Q: How does a binder grip a surface where a helix mixes opposite charges with greasy side chains, beside a strand offering backbone hydrogen bonds? That is the problem for a nanobody against this archaeal HTH asnC-type domain-containing protein.

The target is: MVHLTENDRLILDALRRNSRATARAIAESVGLNQRTVSSRITQLEDSGVIRQYTIRESGAGLSALIRIKVSPGAKEIGSLGAEIRTWSGVDTVFEIAGEADLIALVHVSDTISLRTLLDRIWESSSDQIASTITELVLEQY

The starting nanobody is: QLQLVESGGGLVQAGGSMRLSCAASRNIADYYVGWHRQAPGKQRELVAKIGRGKTGYADSVKGRFTISRDNTKNTVYLQMNSLKVEDTAVYYCAAQGPFGTEEYWGQGTQVTVSS

Here is the predicted structure of the unmutated complex.
Amino acid sequence: MVHLTENDRLILDALRRNSRATARAIAESVGLNQRTVSSRITQLEDSGVIRQYTIRESGAGLSALIRIKVSPGAKEIGSLGAEIRTWSGVDTVFEIAGEADLIALVHVSDTISLRTLLDRIWESSSDQIASTITELVLEQY
Amino acid sequence: QLQLVESGGGLVQAGGSMRLSCAASRNIADYYVGWHRQAPGKQRELVAKIGRGKTGYADSVKGRFTISRDNTKNTVYLQMNSLKVEDTAVYYCAAQGPFGTEEYWGQGTQVTVSS
Repeated sequence: MVHLTENDRLILDALRRNSRATARAIAESVGLNQRTVSSRITQLEDSGVIRQYTIRESGAGLSALIRIKVSPGAKEIGSLGAEIRTWSGVDTVFEIAGEADLIALVHVSDTISLRTLLDRIWESSSDQIASTITELVLEQY
Repeated sequence: QLQLVESGGGLVQAGGSMRLSCAASRNIADYYVGWHRQAPGKQRELVAKIGRGKTGYADSVKGRFTISRDNTKNTVYLQMNSLKVEDTAVYYCAAQGPFGTEEYWGQGTQVTVSS
């Protein structure tokens, strides 16, 4: 179990706004010593609180939200979500409480690639996926 | 707009067989099609599905039910063998287009299995 301090939360907020910010810039913005910020970032990385650094890009491809409903009594929804997360084109997968069980945010190059990913979802976990609904993303701000 | 019409339901004795049909108003060769069922007081559940080349079945019907499609007739079938009383339900055909942005449902057909 990892306990976040208020300083840790301030550092994380600064990195969310600009992940290329230097430890110096972050320290100045949150009122901390630069060495302290650098040390805390390293610990947040080592502990897995910072899971990865990535980019948000604009491209010519397609983005979509794929809502996945599994059959009643389906097992291992978390394992299904974790597997889907590893696939090319999949940004993240949420397990949710609602009409769907999982939502996958995906980025693919074209409609053929989108269809291939949908085929894979329908074929995975064999018979437990009851339905999917795809919502095409028109714009991300 | 796609219309789906189920047919073939009715009354059958346990151990018997029945074939359901789902006729589509246009070509559905590229669609993801599933048969679902809902018994009184229970949640609707997937029974069988067919995509572009693969089929899948709920554990409760494996070995007894077979889904197939005839694209020349725009029709998807559910062959149900070795029927049990617990298979009694309204059976619905559902289809999603190749990109999953639209979902269509038929009106349902009643299957009643008597002991």

A: The starting design, our first lead, sets CDR1 and CDR2 against the target helix around R115, D119 and W122, while CDR3 reaches both that helix and the target strand at T132 to T134. Numbering is sequential along each chain, not an antibody scheme. All structures and outcomes here are computed, not measured.

Q: Does D30K/K49T undermine what the current lead does well?

A: Yes, predicted binding falls. Binder D30 forms a salt bridge with target R115, and binder K49 hydrogen-bonds to the backbone of target W122 and S126. The mutant has no reliable pose. Lysine may repel R115 and threonine may be too short, but their effects cannot be separated.

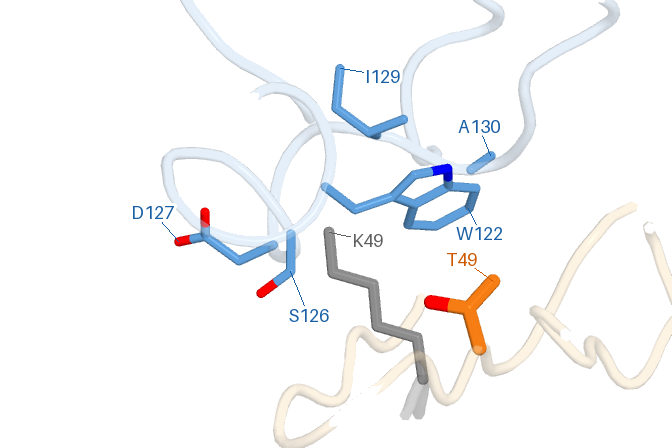
K49T near target W122 and S126, with the old side chain gray, the new one orange and target residues blue. Only one of the repeated predictions is pictured each time, with dashes for its possible hydrogen bonds; only those that persist from model to model count as bonds in the text.

Q: Does Y32F leave binding unchanged?

A: Yes, about unchanged in the prediction. Removing this CDR1 hydroxyl costs the hydrogen bonds to target D119, but the ring still rests against target L118 and W122, suggesting that packing matters more here. The lead keeps Y32.

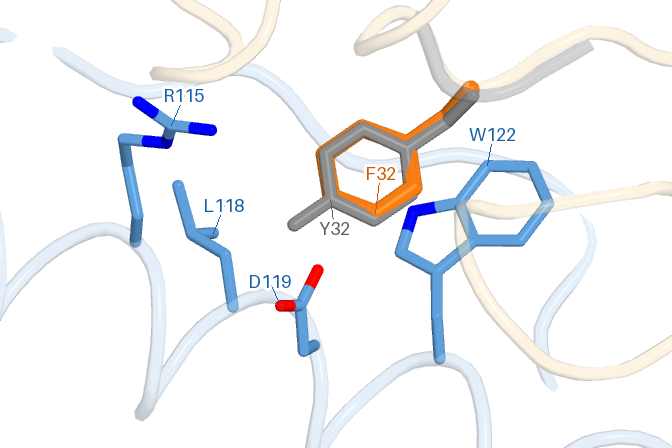
Y32F beside target L118, D119 and W122.

Q: Will Q96Y let the binder engage the target more strongly?

A: No, about as strongly, as modelled. In CDR3, glutamine hydrogen-bonds to target T132, whereas tyrosine lies against target W122 and S131. Trading polar bonds for packing appears to break even, and the mutation is not kept.

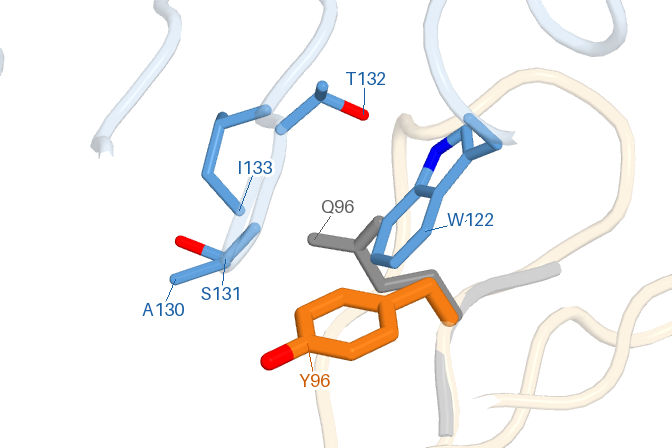
Q96Y with target W122, S131 and T132.

Q: What would you expect F99P to do to binding?

A: Probably weaken it. F99 in CDR3 nestles against target T111, L114 and R115, and its backbone hydrogen-bonds to target T134. The mutant cannot be placed with confidence. Proline has less reach, lacks an amide hydrogen and constrains the loop, so it could disturb both interactions.

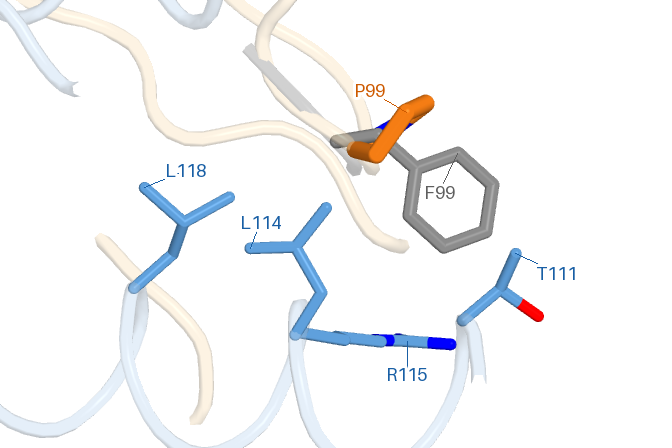
F99P facing target T111, L114 and R115.

Q: Is K49I/E103V bad news for binding?

A: Yes, predicted binding suffers, and no trustworthy pose emerges. Isoleucine cannot replace the side-chain hydrogen bonds from K49 in CDR2 to the target backbone, while valine alters the CDR3 residue touching target I133. Both mutants lacking K49 fare worse, which hints at its importance, though each carries another mutation.

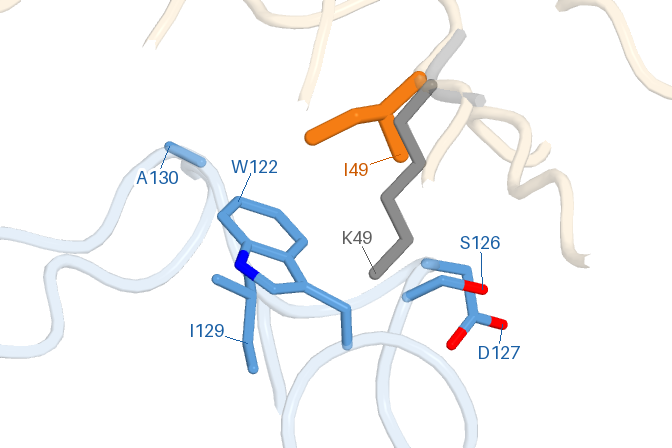
K49I near target W122, S126 and A130.

Q: Does T101N undermine the current lead?

A: No, it is predicted to keep pace. T101 in CDR3 touches target T134 and L136. Asparagine gives up L136 but hydrogen-bonds to the T134 backbone. Gains and losses elsewhere also seem to cancel, and T101 stays.

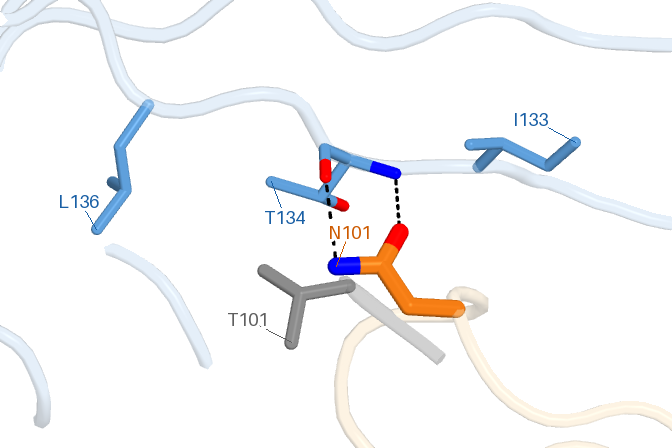
T101N alongside target I133, T134 and L136.

Q: Does G56P leave binding as it is?

A: No, computed binding goes down. G56 in CDR2 has no steady target contact and the mutant's pose is uncertain, so contacts do not explain this. Proline may forbid a backbone shape that glycine allows.

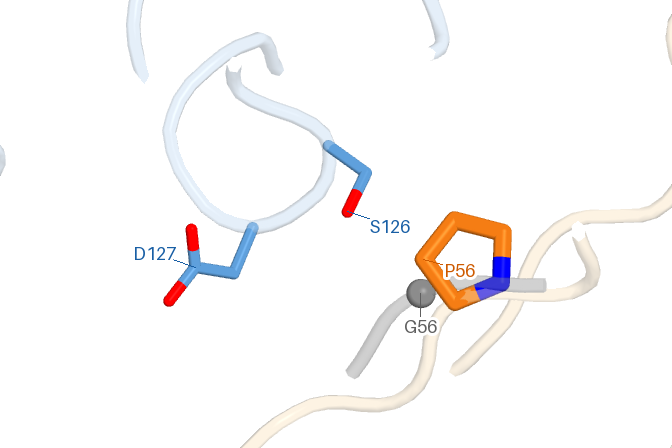
G56P with target S126 and D127.

Q: Will G51S/T101G give a stronger grip?

A: No, the modelled grip is similar. Serine gives CDR2 a new hydrogen bond to target E123, while glycine in CDR3 surrenders the packing on target T134 and L136 and only grazes the strand. One may offset the other, and neither is carried forward.

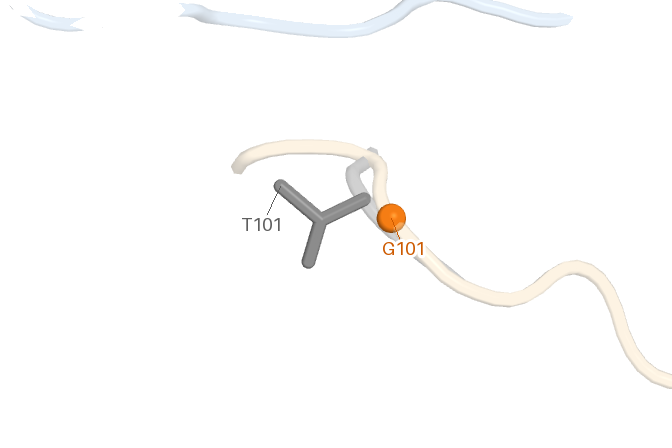
T101G, with the old binder laid onto the new pose.

Q: What should R52Q/E103Y do to binding, if anything?

A: Weaken it, according to the prediction. R52 in CDR2 sits near the like charge of target R115 but forms a salt bridge with target D119. Glutamine would lose that bridge, and tyrosine might crowd target I133. Without a dependable pose, either explanation is tentative.

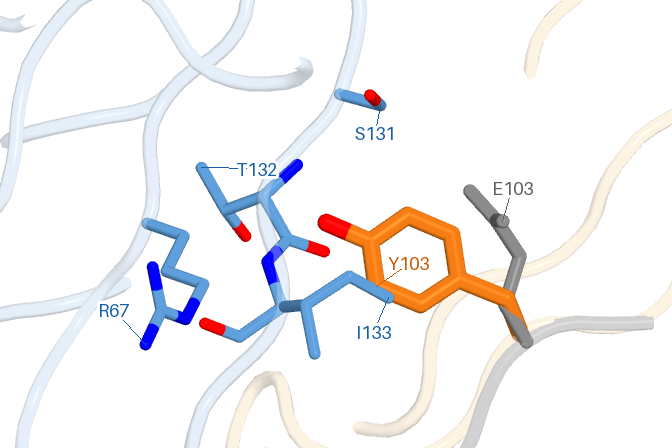
E103Y near target S131, T132 and I133, with the mutant laid onto the earlier design's pose.

Q: Is Q96P/F99L bad news?

A: No, the predicted effect is neutral. Proline drops the hydrogen bonds to target T132, while leucine keeps the packing on target T111 and L114 and the backbone bond to T134. An aromatic ring seems unnecessary at binder position 99. The starting design remains the lead.

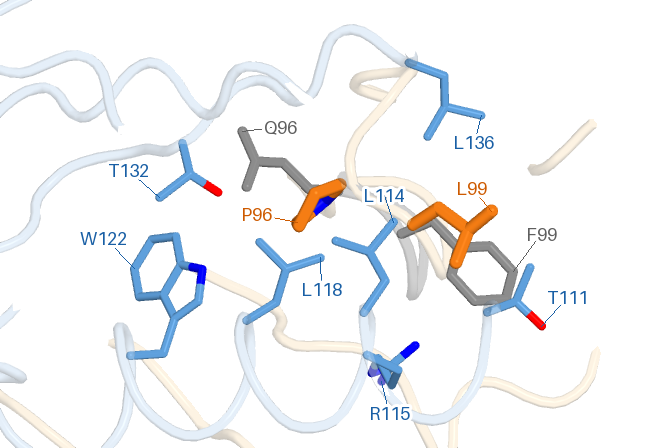
Q96P/F99L with target T111, L114 and T132.

Q: Does D30E undercut what already works?

A: No, it holds level in the prediction. The longer acid in CDR1 preserves the salt bridge with target R115, plausibly because both side chains are flexible. The lead retains D30.

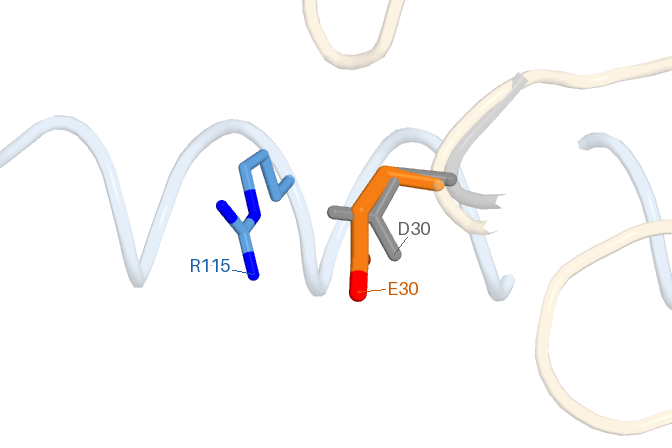
D30E beside target R115.

Q: Does F99L/E103L leave binding unchanged?

A: No, predicted binding goes up, and this becomes the current lead. Binder L99 keeps the phenylalanine's contacts, and L103 touches target I133 as the glutamate does. The partners are the same, but leucine is a more natural neighbour for isoleucine than a charged group that is costly to take out of water. Since F99L also appears in a neutral mutant, E103L is the likelier contributor, though it is not tested alone.

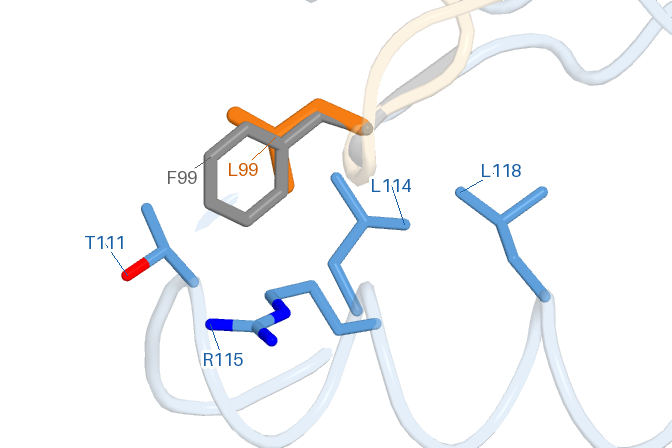
F99L against target T111, L114 and R115.

Q: Will T101G/L103E let this lead engage more strongly?

A: No, less strongly by prediction, with no convincing pose. It removes the binder threonine that touches target T134 and L136 and returns a charge beside target I133. That fits a preference for leucine at binder position 103, although the glycine may also hurt.

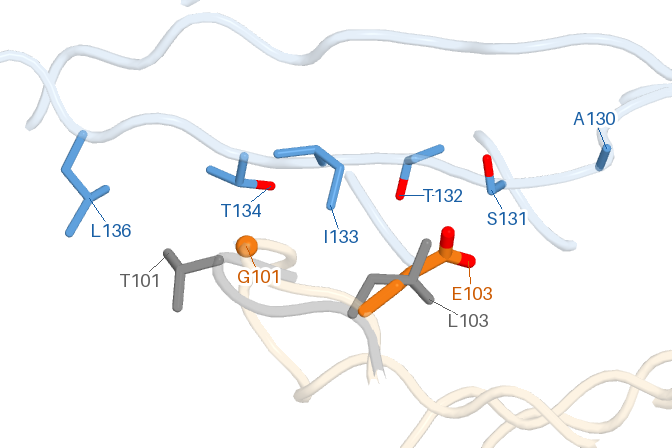
T101G/L103E near target I133, T134 and L136, with the mutant laid onto the earlier design's pose.

Q: What do you expect from G100R?

A: Stronger binding is predicted, and the mutation joins the lead. Glycine at this CDR3 position offers only a backbone hydrogen bond to target T134. Arginine keeps it and reaches the helix, lying against target L118 and pairing with D119, so one residue holds both parts of the site. Binder Y32 loses its contact with L118, while binder K54 gains a salt bridge to target E123.

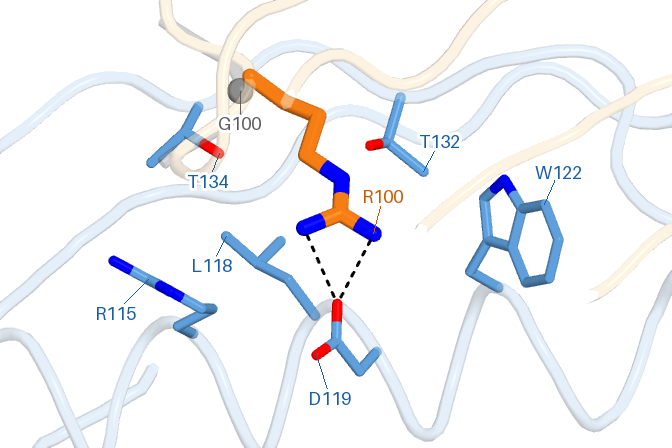
G100R among target L118, D119 and T134.

Q: Is R52N/A58L bad news for binding?

A: No, good news: computed binding rises, and both CDR2 mutations are kept. By now binder R52 has no bridge to target D119, yet still sits near positive target R115. Asparagine removes that likely repulsion and hydrogen-bonds to D119. Leucine reaches target D127, where alanine makes no lasting contact. Either or both could account for the gain.

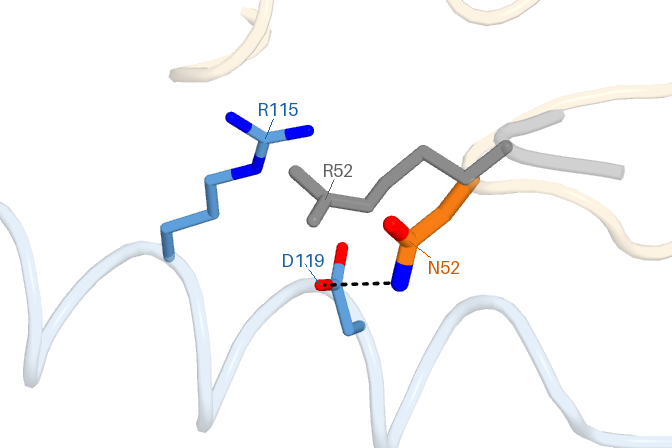
R52N with target R115 and D119.

Q: Does G51V/L99Y undermine the current lead?

A: Yes, predicted binding drops sharply, and the pose is unresolved. Binder G51 just brushes target W122, so valine may crowd it or distort CDR2. Binder position 99 accepts phenylalanine in earlier designs, so any trouble with tyrosine could come from putting a hydroxyl near target L114. Neither mutation can be singled out.

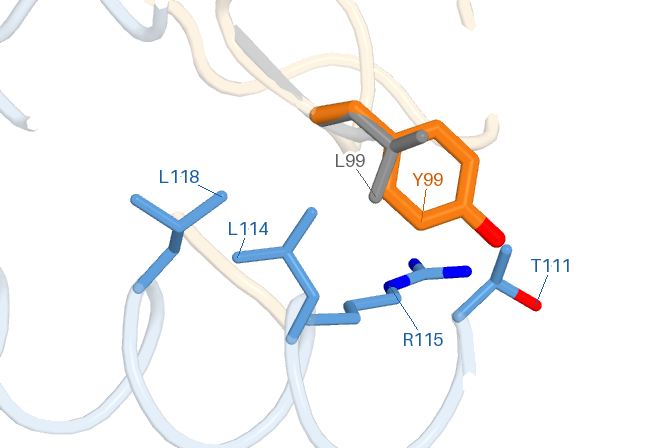
L99Y facing target T111, L114 and R115.

Q: Does R100G leave binding unchanged?

A: No, modelled binding goes down a long way. The backbone bond to target T134 survives, but the packing on target L118 and the salt bridge to D119 vanish. New hydrogen bonds from binder K49 and N52 apparently cannot compensate. This single reversal suggests the arginine is well worth its proximity to target R115.

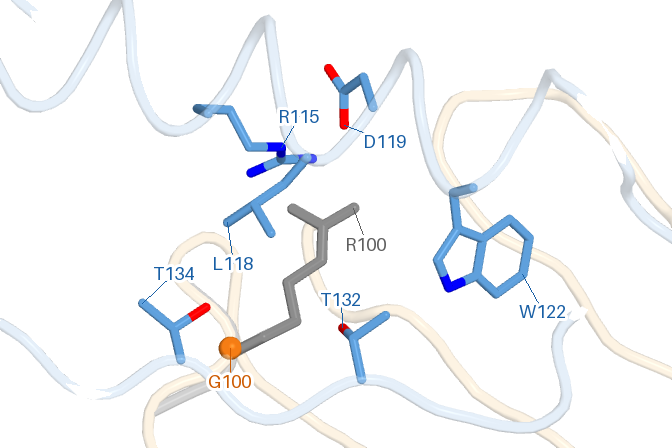
R100G with target R115, L118, D119 and T134.

Q: Which design comes out best overall?

A: The one carrying R52N/A58L/F99L/G100R/E103L. It is predicted to bind far better than the start, with moderate confidence in the modelled interface.

Its sequence is: QLQLVESGGGLVQAGGSMRLSCAASRNIADYYVGWHRQAPGKQRELVAKIGNGKTGYLDSVKGRFTISRDNTKNTVYLQMNSLKVEDTAVYYCAAQGPLRTELYWGQGTQVTVSS

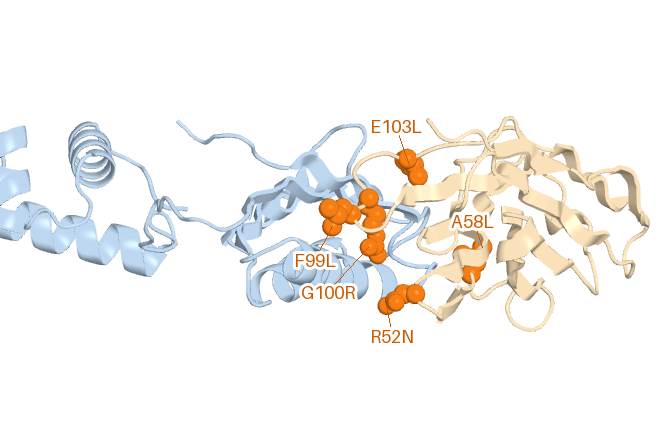
The final complex, with the target pale blue, the binder pale orange and side chains that differ from the start as orange spheres.

Q: What does this target want from a binder?

A: The predictions favor a CDR3 whose backbone bonds to target T134 at binder positions 99 and 100. The clearest side-chain preference is arginine at 100, reaching target L118 and D119. With less certainty, because they come from paired mutations, they favor leucines at binder 99, 103 and 58, against target L114, I133 and D127 respectively, and a neutral hydrogen-bonding residue at binder 52. Around target W122, they support keeping the binder's aromatic ring at 32 and lysine at 49.

Binder positions 96 and 101 look more forgiving. The predictions argue against proline at 56 or 99 and, tentatively, against lysine at 30, valine at 51, tyrosine at 99 or a return to glutamate at 103.